# Mutations at the interface of a nanobody and an ACT domain protein

The nanobody covers a surface made mainly of β-strands on its target, an ACT domain protein from Eubacteriales. Small polar, hydrophobic and charged side chains are mixed across this face, which is bordered by loops and a stretch of helix. All structures and effects described here come from computation, and none has been measured experimentally.

Target sequence: MIVKQVTVSLENRMGSLEEILKVLADNDINLTAINLADAGKEGVFRMMASEPEKAQEVLSEKGIPVTLVDVICIRVSHAVGSLYKAMKVLHEGGINVDYMYAFANGDDASAVMKCQDLEKAIQLLEDHEMSVFNLEDVYKYL

Starting nanobody sequence: EVQLVESGGGVVQPGGSLRLSCVASRISDTLDGLAWYRQTPGNQRDWLATIQTDGTPYYADSVKGRFTVSRDNAKNTVYLQMNSLRPEDTALYYCRDLDFGYWGQGTLVTVSS

This is the structural model for those sequences.
């Protein structure tokens, strides 16, 4: 249920993202979800990759700073208020969400989520009948 | 909130050693992957090393064999052990949280006779 996100530092210059994507493509690494965040002088590129450990290795060999981050993937209904309900469950359980970004998963909406105490977050969501992807389910969509 | 505080900088002779520390204020129960960078005046910050939460290190070619990154998760601290220092290692050294992109304020290392 806890999965590895690949996080990459992006220099604020033309072609930086293209270089990262080329390295991943050359190594047959697929991406399911991405998020590009501005973090001051360098950007932060977050991604769900088919082979997160391989991505870290090959990007690091190119001198690109990379870390793997523990995250969860949640399934969110397209019904109005579904994301609000999930956030309310987490807030009332004392979980502050650090960030979240969406990705398409067939007809379902899905999100990558980072917060403190991911095990508690999983328990809270499952106790309220909300789906958290397991590791195998994440890889099926890659 | 994340605060990163580097320490351990100073003046050292060529061939000497120095150990830098980076203390992170609490983000959660775990410290994310941290990296060390350095910067000389007029240049971009150069990546040196990354250490994962599980202790797996990665190094830039320029420092392999001379620098060692390590971590103590109980203290929320990452270390950079620098050996065989050269005048060209003189720089402002930063730690960075790679996922949130936060930087520390830096600690100065001067290698001179």

Residues are numbered sequentially along each chain, without an antibody numbering scheme. Each candidate carries script-chosen binder mutations and is compared with the reference, the best design up to that point. The starting nanobody is the first reference.

## 1. S28N and L98P

Binder Ser28, in CDR1, only grazes target Gln116, while Leu98, in CDR3, lies against target Pro65, Val66 and Thr67. With S28N and L98P, predicted binding is weaker, and the reference stands. Asn28 stays as peripheral as the serine, and Pro98 touches only target Thr67. The compact proline ring probably cannot cover the patch that leucine reaches.

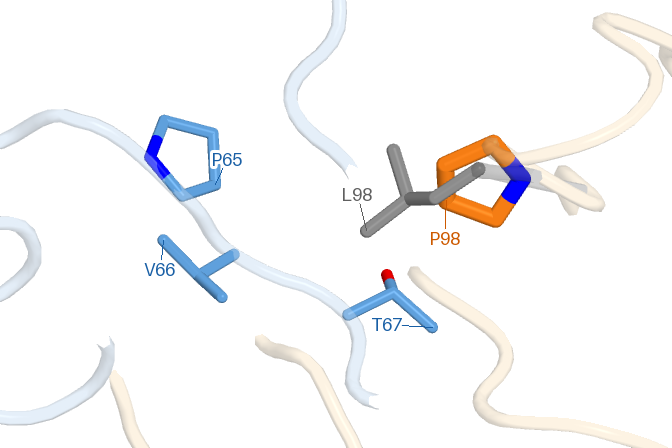
L98P beside target Pro65, Val66 and Thr67, with the old side chain gray, the new one orange and target residues blue. Each close-up shows one of several predicted models, with close polar atoms joined by dashes; the text goes by what most predictions agree on, which may be fewer bonds.

## 2. S28G and Q52K

S28G accompanies Q52K in CDR2, where binder Gln52 hydrogen-bonds to target Gln56, Thr67 and the Leu68 backbone. The candidate comes out far behind in the prediction. Gly28 remains marginal, and Lys52 retains only target Gln56. Lysine can donate hydrogen bonds but cannot accept them, which may make it a poor partner for this strand.

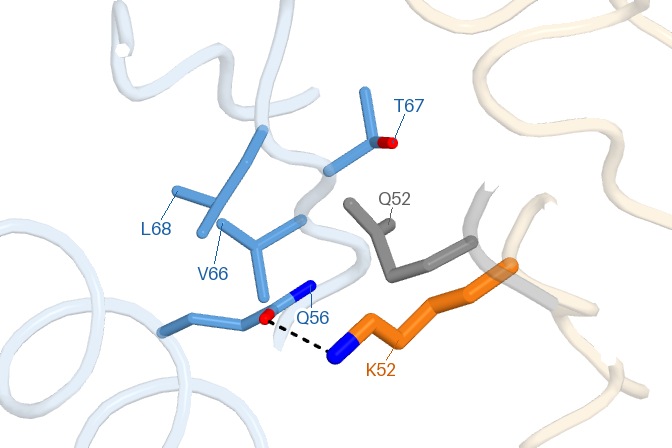
Q52K with target Gln56, Val66, Thr67 and Leu68.

## 3. T50Q, L98G and D99S

Binder Thr50 in CDR2 scarcely meets target Val66, and Leu98 covers Pro65 to Thr67. Binder Asp99 in CDR3 hydrogen-bonds to target Gln5, Thr7 and Tyr99 and forms a salt bridge with Arg46. Together, T50Q, L98G and D99S are expected to hurt. Gln50 gains hydrogen bonds to target Thr67 and the Val66 backbone, but Gly98 and Ser99 hardly engage the surface. The CDR3 losses probably outweigh that gain.

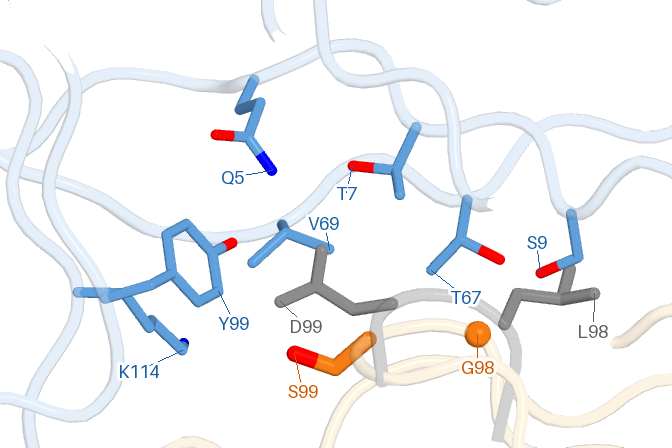
D99S and L98G with target Gln5, Thr7, Thr67 and Tyr99.

## 4. G33Y, Y58L and L98P

Binder Gly33 in CDR1 just brushes target Thr67, and Tyr58 in CDR2 rests on the helix residues Gln56 and Ser60, hydrogen-bonding to the former. When G33Y and Y58L join L98P, the modelled interaction gets much weaker. Tyr33 reaches target Thr67, Val69 and the Asp70 backbone, but Leu58 largely leaves the helix and Pro98 again keeps only Thr67. Contacts added by the tyrosine apparently do not make up for those lost.

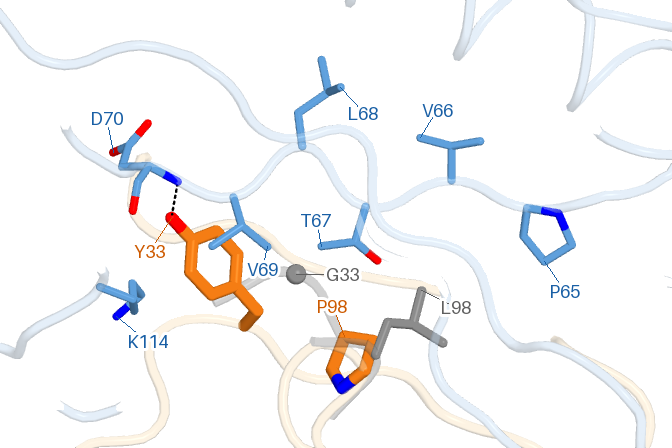
L98P and G33Y along the target segment from Pro65 to Asp70.

## 5. Q52E and Y58F

Q52E puts a charge on the binder residue that bonds to target Gln56, Thr67 and Leu68, and Y58F removes the hydroxyl from the ring lying on the target helix. Predicted binding is stronger, and this candidate becomes the reference. Glu52 preserves the glutamine's hydrogen bonds, while Phe58 keeps the ring packing without a hydrogen bond. A carboxylate may be a better acceptor here, but the contacts show no clear gain, and neither mutation can be credited alone.

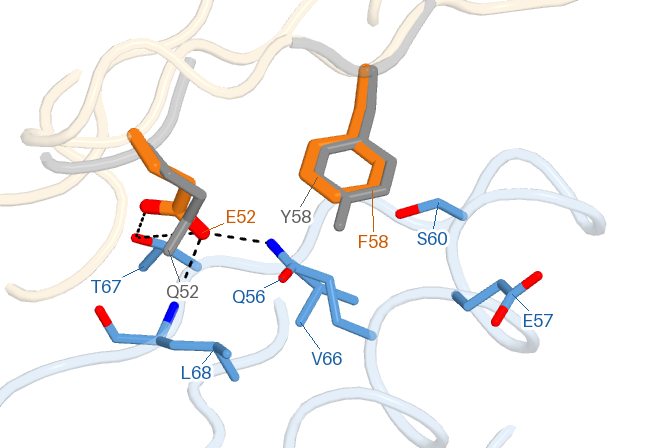
Q52E and Y58F with target Gln56, Ser60, Thr67 and Leu68.

## 6. D29G, E52Q and D99E

Binder Asp29 in CDR1 makes slight contact with target Gln116. D29G is combined with E52Q, which restores the original glutamine, and D99E, which lengthens the acid paired with target Arg46. This set is expected to hurt. The Gly29 backbone bonds to target Gln116 and Gln52 keeps the glutamate's contacts, but Glu99 loses target Gln5, Thr7 and Arg46. The right charge seems insufficient when an extra methylene displaces it.

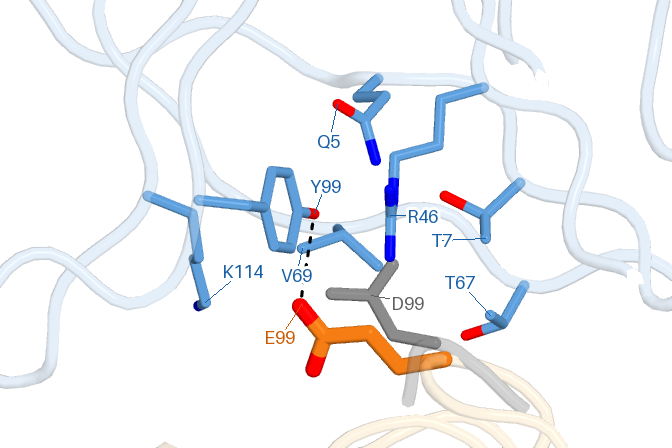
D99E with target Gln5, Thr7, Arg46 and Tyr99.

## 7. E52S and F100T

Binder Glu52 bonds to target Gln56, Thr67 and Leu68, and Phe100 in CDR3 leans on target Asp98 and Tyr99. After E52S and F100T, the modelled interaction gets weaker. Ser52 still bonds to Gln56 and Thr67 but misses the Leu68 backbone, and Thr100 gives up both of the ring's partners. Binder Arg96 also loses target Ser9 and Glu42. Both replacements may simply be too short.

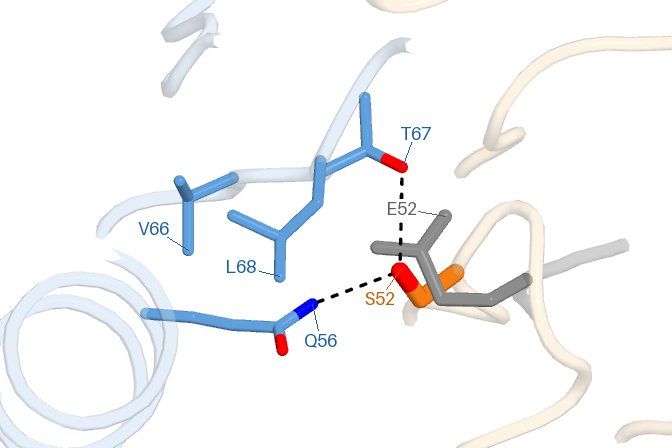
E52S with target Gln56, Thr67 and Leu68.

## 8. D32T, G33F and F100L

In CDR1 of the reference, Asp32 forms a salt bridge with target Lys114 and the Gly33 backbone bonds to target Thr67. D32T and G33F, made together with F100L, put the candidate far behind in the prediction. Thr32 has no stable partner, Phe33 trades the backbone bond for packing along target Thr67 to Val69, and Leu100 keeps target Tyr99 but not Asp98. The lost charge pair and added bulk in CDR1 are plausible causes.

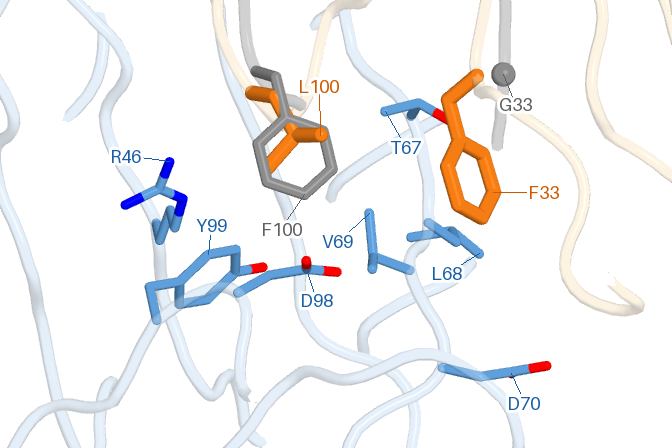
F100L and G33F with target Thr67, Leu68, Val69, Asp98 and Tyr99.

## 9. F58L and D99G

F58L replaces the binder ring on target Gln56 and Ser60, and D99G removes the side chain linked to target Gln5, Thr7, Arg46 and Tyr99. Predicted binding is much weaker. Leu58 holds only Gln56, and Gly99 makes little contact of any kind. The binder probably suffers from loosening its hold on the helix and the sheet at once.

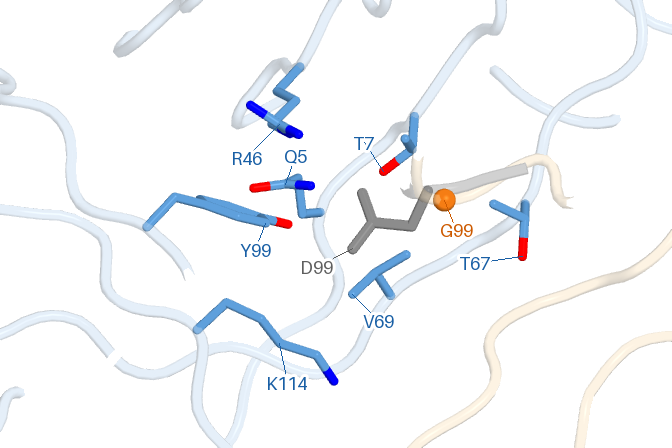
D99G with target Gln5, Thr7, Arg46 and Tyr99.

## 10. D32W, T50I and L98M

Binder Asp32 pairs with target Lys114, Thr50 is nearly free of the target, and Leu98 sits on target Pro65 and Thr67. The hydrophobic substitutions D32W, T50I and L98M are expected to hurt. Trp32 lies against Lys114, Ile50 meets Thr67, and Met98 adds target Ser9. However, the salt bridges to target Lys114 and Glu42 disappear, as do binder Asp99's bonds to target Gln5 and Thr7. Extra packing appears to be a poor exchange for these polar contacts.

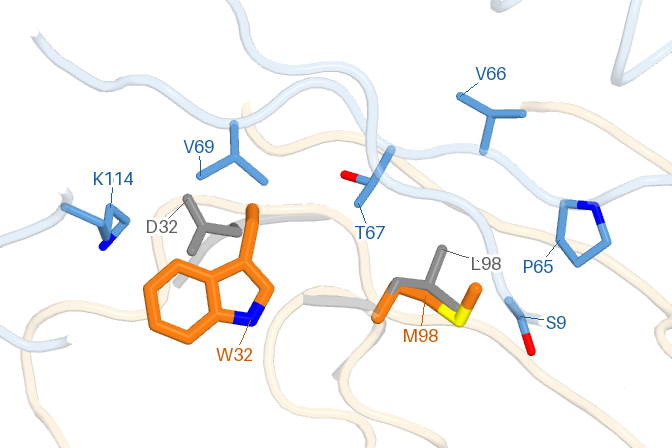
L98M and D32W with target Ser9, Pro65, Thr67 and Lys114.

## 11. S28N, D32F and D99S

In the current reference, binder Ser28 hydrogen-bonds to target Gln116, while Asp32 and Asp99 pair with target Lys114 and Arg46. The candidate bearing S28N, D32F and D99S comes out behind in the prediction. Asn28 touches Gln116 without the bond, Phe32 finds no lasting contact, and Ser99 merely skims the sheet. Depriving both basic target residues of their acidic partners is the likely cost.

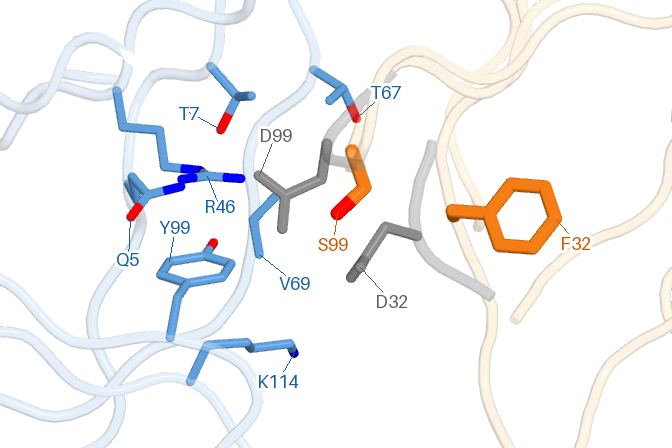
D99S and D32F with target Gln5, Thr7, Arg46 and Lys114.

## 12. S28Y, D32P and F58Q

S28Y, D32P and F58Q alter the binder residues that contact target Gln116, Lys114 and the helix, respectively. The modelled interaction gets much weaker. No reliable arrangement of the complex emerges, so new contacts cannot be assigned. Proline could distort CDR1 while glutamine removes the ring from the helix, but this is conjecture.

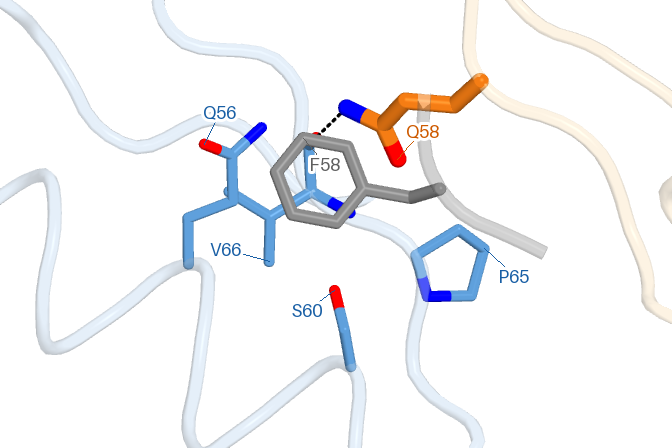
F58Q with target Gln56, Ser60, Pro65 and Val66.

## 13. S28W, D32F and G33T

Binder Ser28, Asp32 and Gly33 tie CDR1 to target Gln116, Lys114 and Thr67. Enlarging all three through S28W, D32F and G33T is expected to hurt greatly. The placement of the binder is again too uncertain for its contacts to be read. Every candidate with a side chain at position 33 has fallen far behind, hinting that the loop needs glycine's small size or flexibility there.

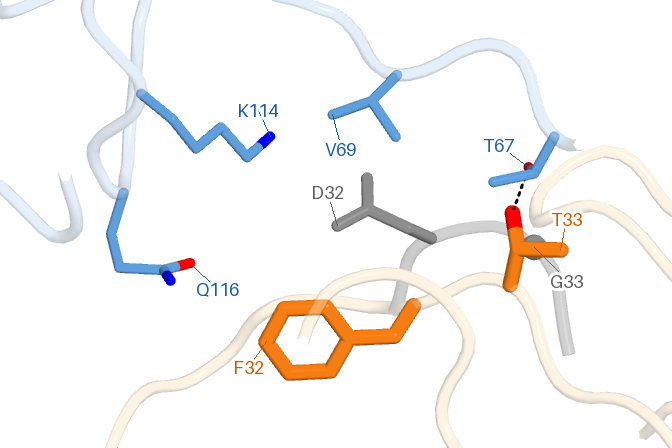
D32F and G33T with target Thr67, Val69, Lys114 and Gln116.

## 14. S28D, T56R and F100L

Binder Ser28 bonds to target Gln116, Thr56 in CDR2 has no consistent partner, and Phe100 rests on target Asp98 and Tyr99. With S28D, T56R and F100L, the candidate comes out ahead in the prediction and becomes the reference. Asp28 largely releases Gln116, Arg56 reaches the helix to hydrogen-bond with target Gln56, and Leu100 keeps both of the ring's partners. The arginine's reach may contribute, though it is not tested alone. The tolerance of F100L here also points to CDR1 as the problem in candidate 8.

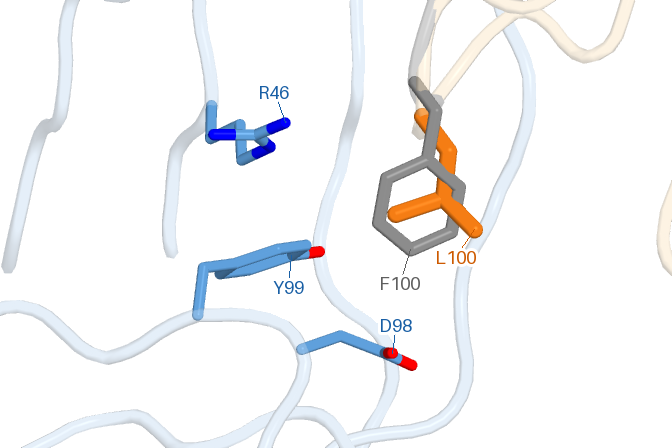
F100L with target Arg46, Asp98 and Tyr99.

## 15. I27R, D32Q and D99Q

I27R changes a CDR1 residue at the fringe of target Gln116, while D32Q and D99Q neutralize the binder acids facing target Lys114 and Arg46. Predicted binding is weaker. Arg27 makes no persistent contact, and each glutamine is left touching only target Val69. A longer, uncharged amide apparently reproduces neither the salt bridges nor the hydrogen bonds of Asp99.

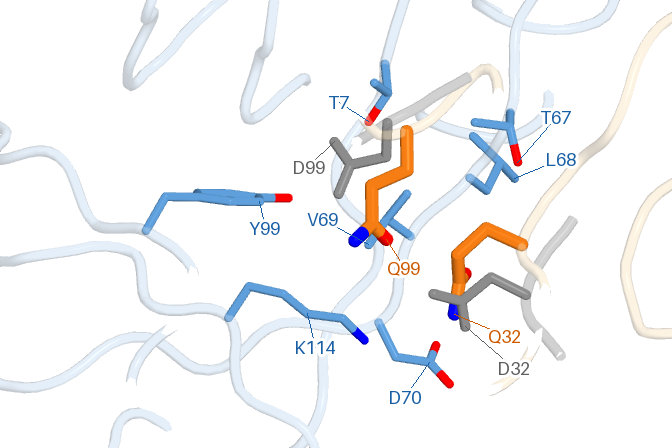
D99Q and D32Q with target Thr7, Val69, Tyr99 and Lys114.

## 16. F58N, D99S and L100I

Binder Phe58 lies on target Gln56, Asp99 bonds across the sheet, and Leu100 covers target Asp98 and Tyr99. F58N, D99S and L100I together make the modelled interaction much weaker. All three new residues have only glancing contacts. Isoleucine branches close to the backbone, like the threonine of candidate 7, and both miss Asp98 and Tyr99, suggesting that shape matters at position 100.

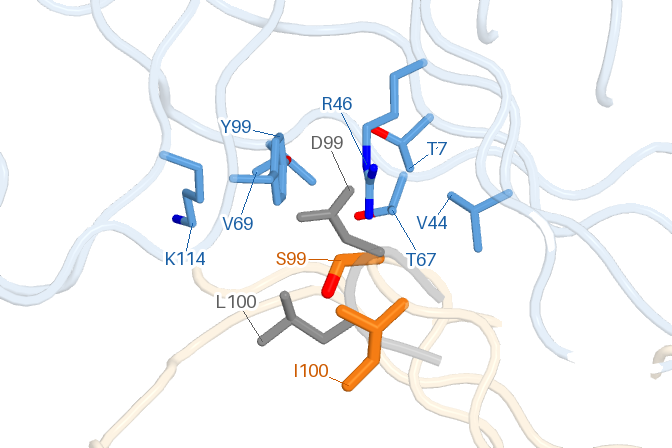
D99S and L100I with target Thr7, Val44, Arg46 and Tyr99.

## 17. I27V, R56S and L98V

I27V, R56S and L98V shorten three binder side chains: Ile27 near target Gln116, Arg56 bonded to target Gln56, and Leu98 on target Pro65 to Thr67. The combination is expected to hurt. Val27 and Ser56 have no regular contact with the target, and Val98 touches Ser9 and Thr67 but leaves Pro65 and Val66. Lost reach at positions 56 and 98 is a reasonable explanation.

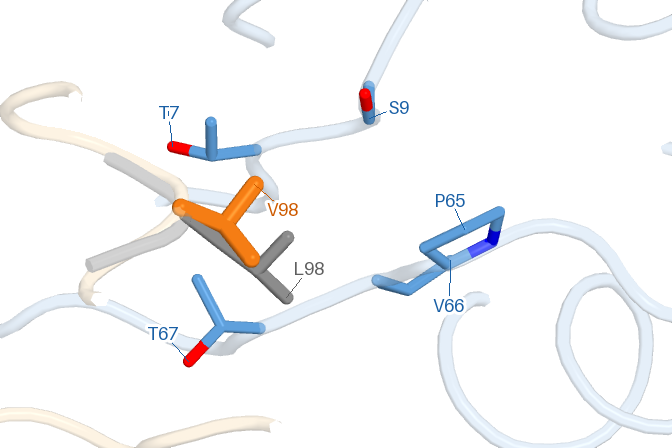
L98V with target Ser9, Pro65, Val66 and Thr67.

## 18. R26K, D99E and G101A

In the reference, Arg26 in CDR1 forms a salt bridge with target Asp98 and touches Gln116, Asp99 pairs with target Arg46, and Gly101 in CDR3 skirts target Ala39. R26K, D99E and G101A leave the candidate behind in the prediction, so the reference is retained. Lys26 loses both partners, Ala101 adds little, and Glu99 again keeps only target Val69 and Tyr99. Salt bridges to target Lys114 and Glu11 also vanish. Preserving charge seems not to be enough when the geometry changes.

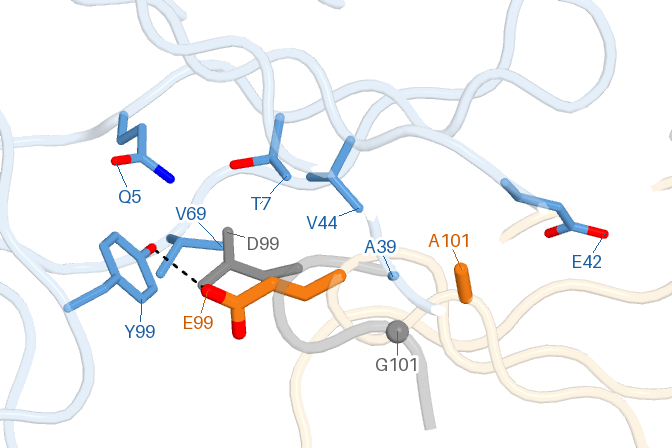
D99E and G101A with target Gln5, Thr7, Ala39 and Tyr99.

## The resulting design

The best design is candidate 14, which carries S28D, Q52E, T56R, Y58F and F100L. Its predicted binding is much stronger than that of the starting nanobody, and its interface is modelled with confidence.

Final nanobody sequence: EVQLVESGGGVVQPGGSLRLSCVASRIDDTLDGLAWYRQTPGNQRDWLATIETDGRPFYADSVKGRFTVSRDNAKNTVYLQMNSLRPEDTALYYCRDLDLGYWGQGTLVTVSS

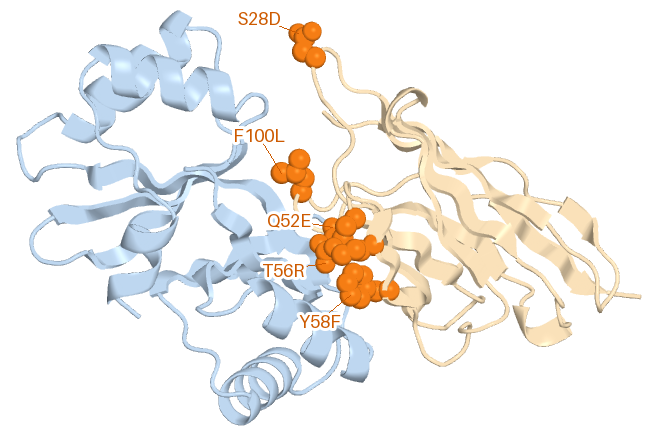
The final complex, with the target pale blue, the binder pale orange and side chains that differ from the start shown as orange spheres.

## What the predictions favor against this target

Because mutations always occur in groups, preferences at single positions are inferences. The most consistent is for aspartate at binder position 99, whose short acidic side chain meets target Gln5, Thr7, Arg46 and Tyr99 together. Further charge pairs surround it: binder Asp32 with target Lys114, Arg26 with target Asp98, and Arg96 with target Glu11 and Glu42. In the binder framework, Tyr37 and Trp103 bond to those glutamates and Trp47 covers target Gly63 and Pro65, although these positions and Arg96 are never varied.

The predictions also favor leucine at binder position 98, over target Pro65 to Thr67, and leucine or phenylalanine at 100, against target Asp98 and Tyr99. In CDR2, they favor a long hydrogen-bond acceptor such as glutamate at 52, an aromatic ring at 58 and possibly arginine at 56, all converging on target Gln56.

They disfavor replacing either Asp32 or Asp99, even with glutamate at 99, and placing lysine at 52, a side chain at 33, a nonaromatic residue at 58 or a β-branched residue at 100. Added hydrophobic bulk is not predicted to compensate for losing well-placed polar contacts on this surface.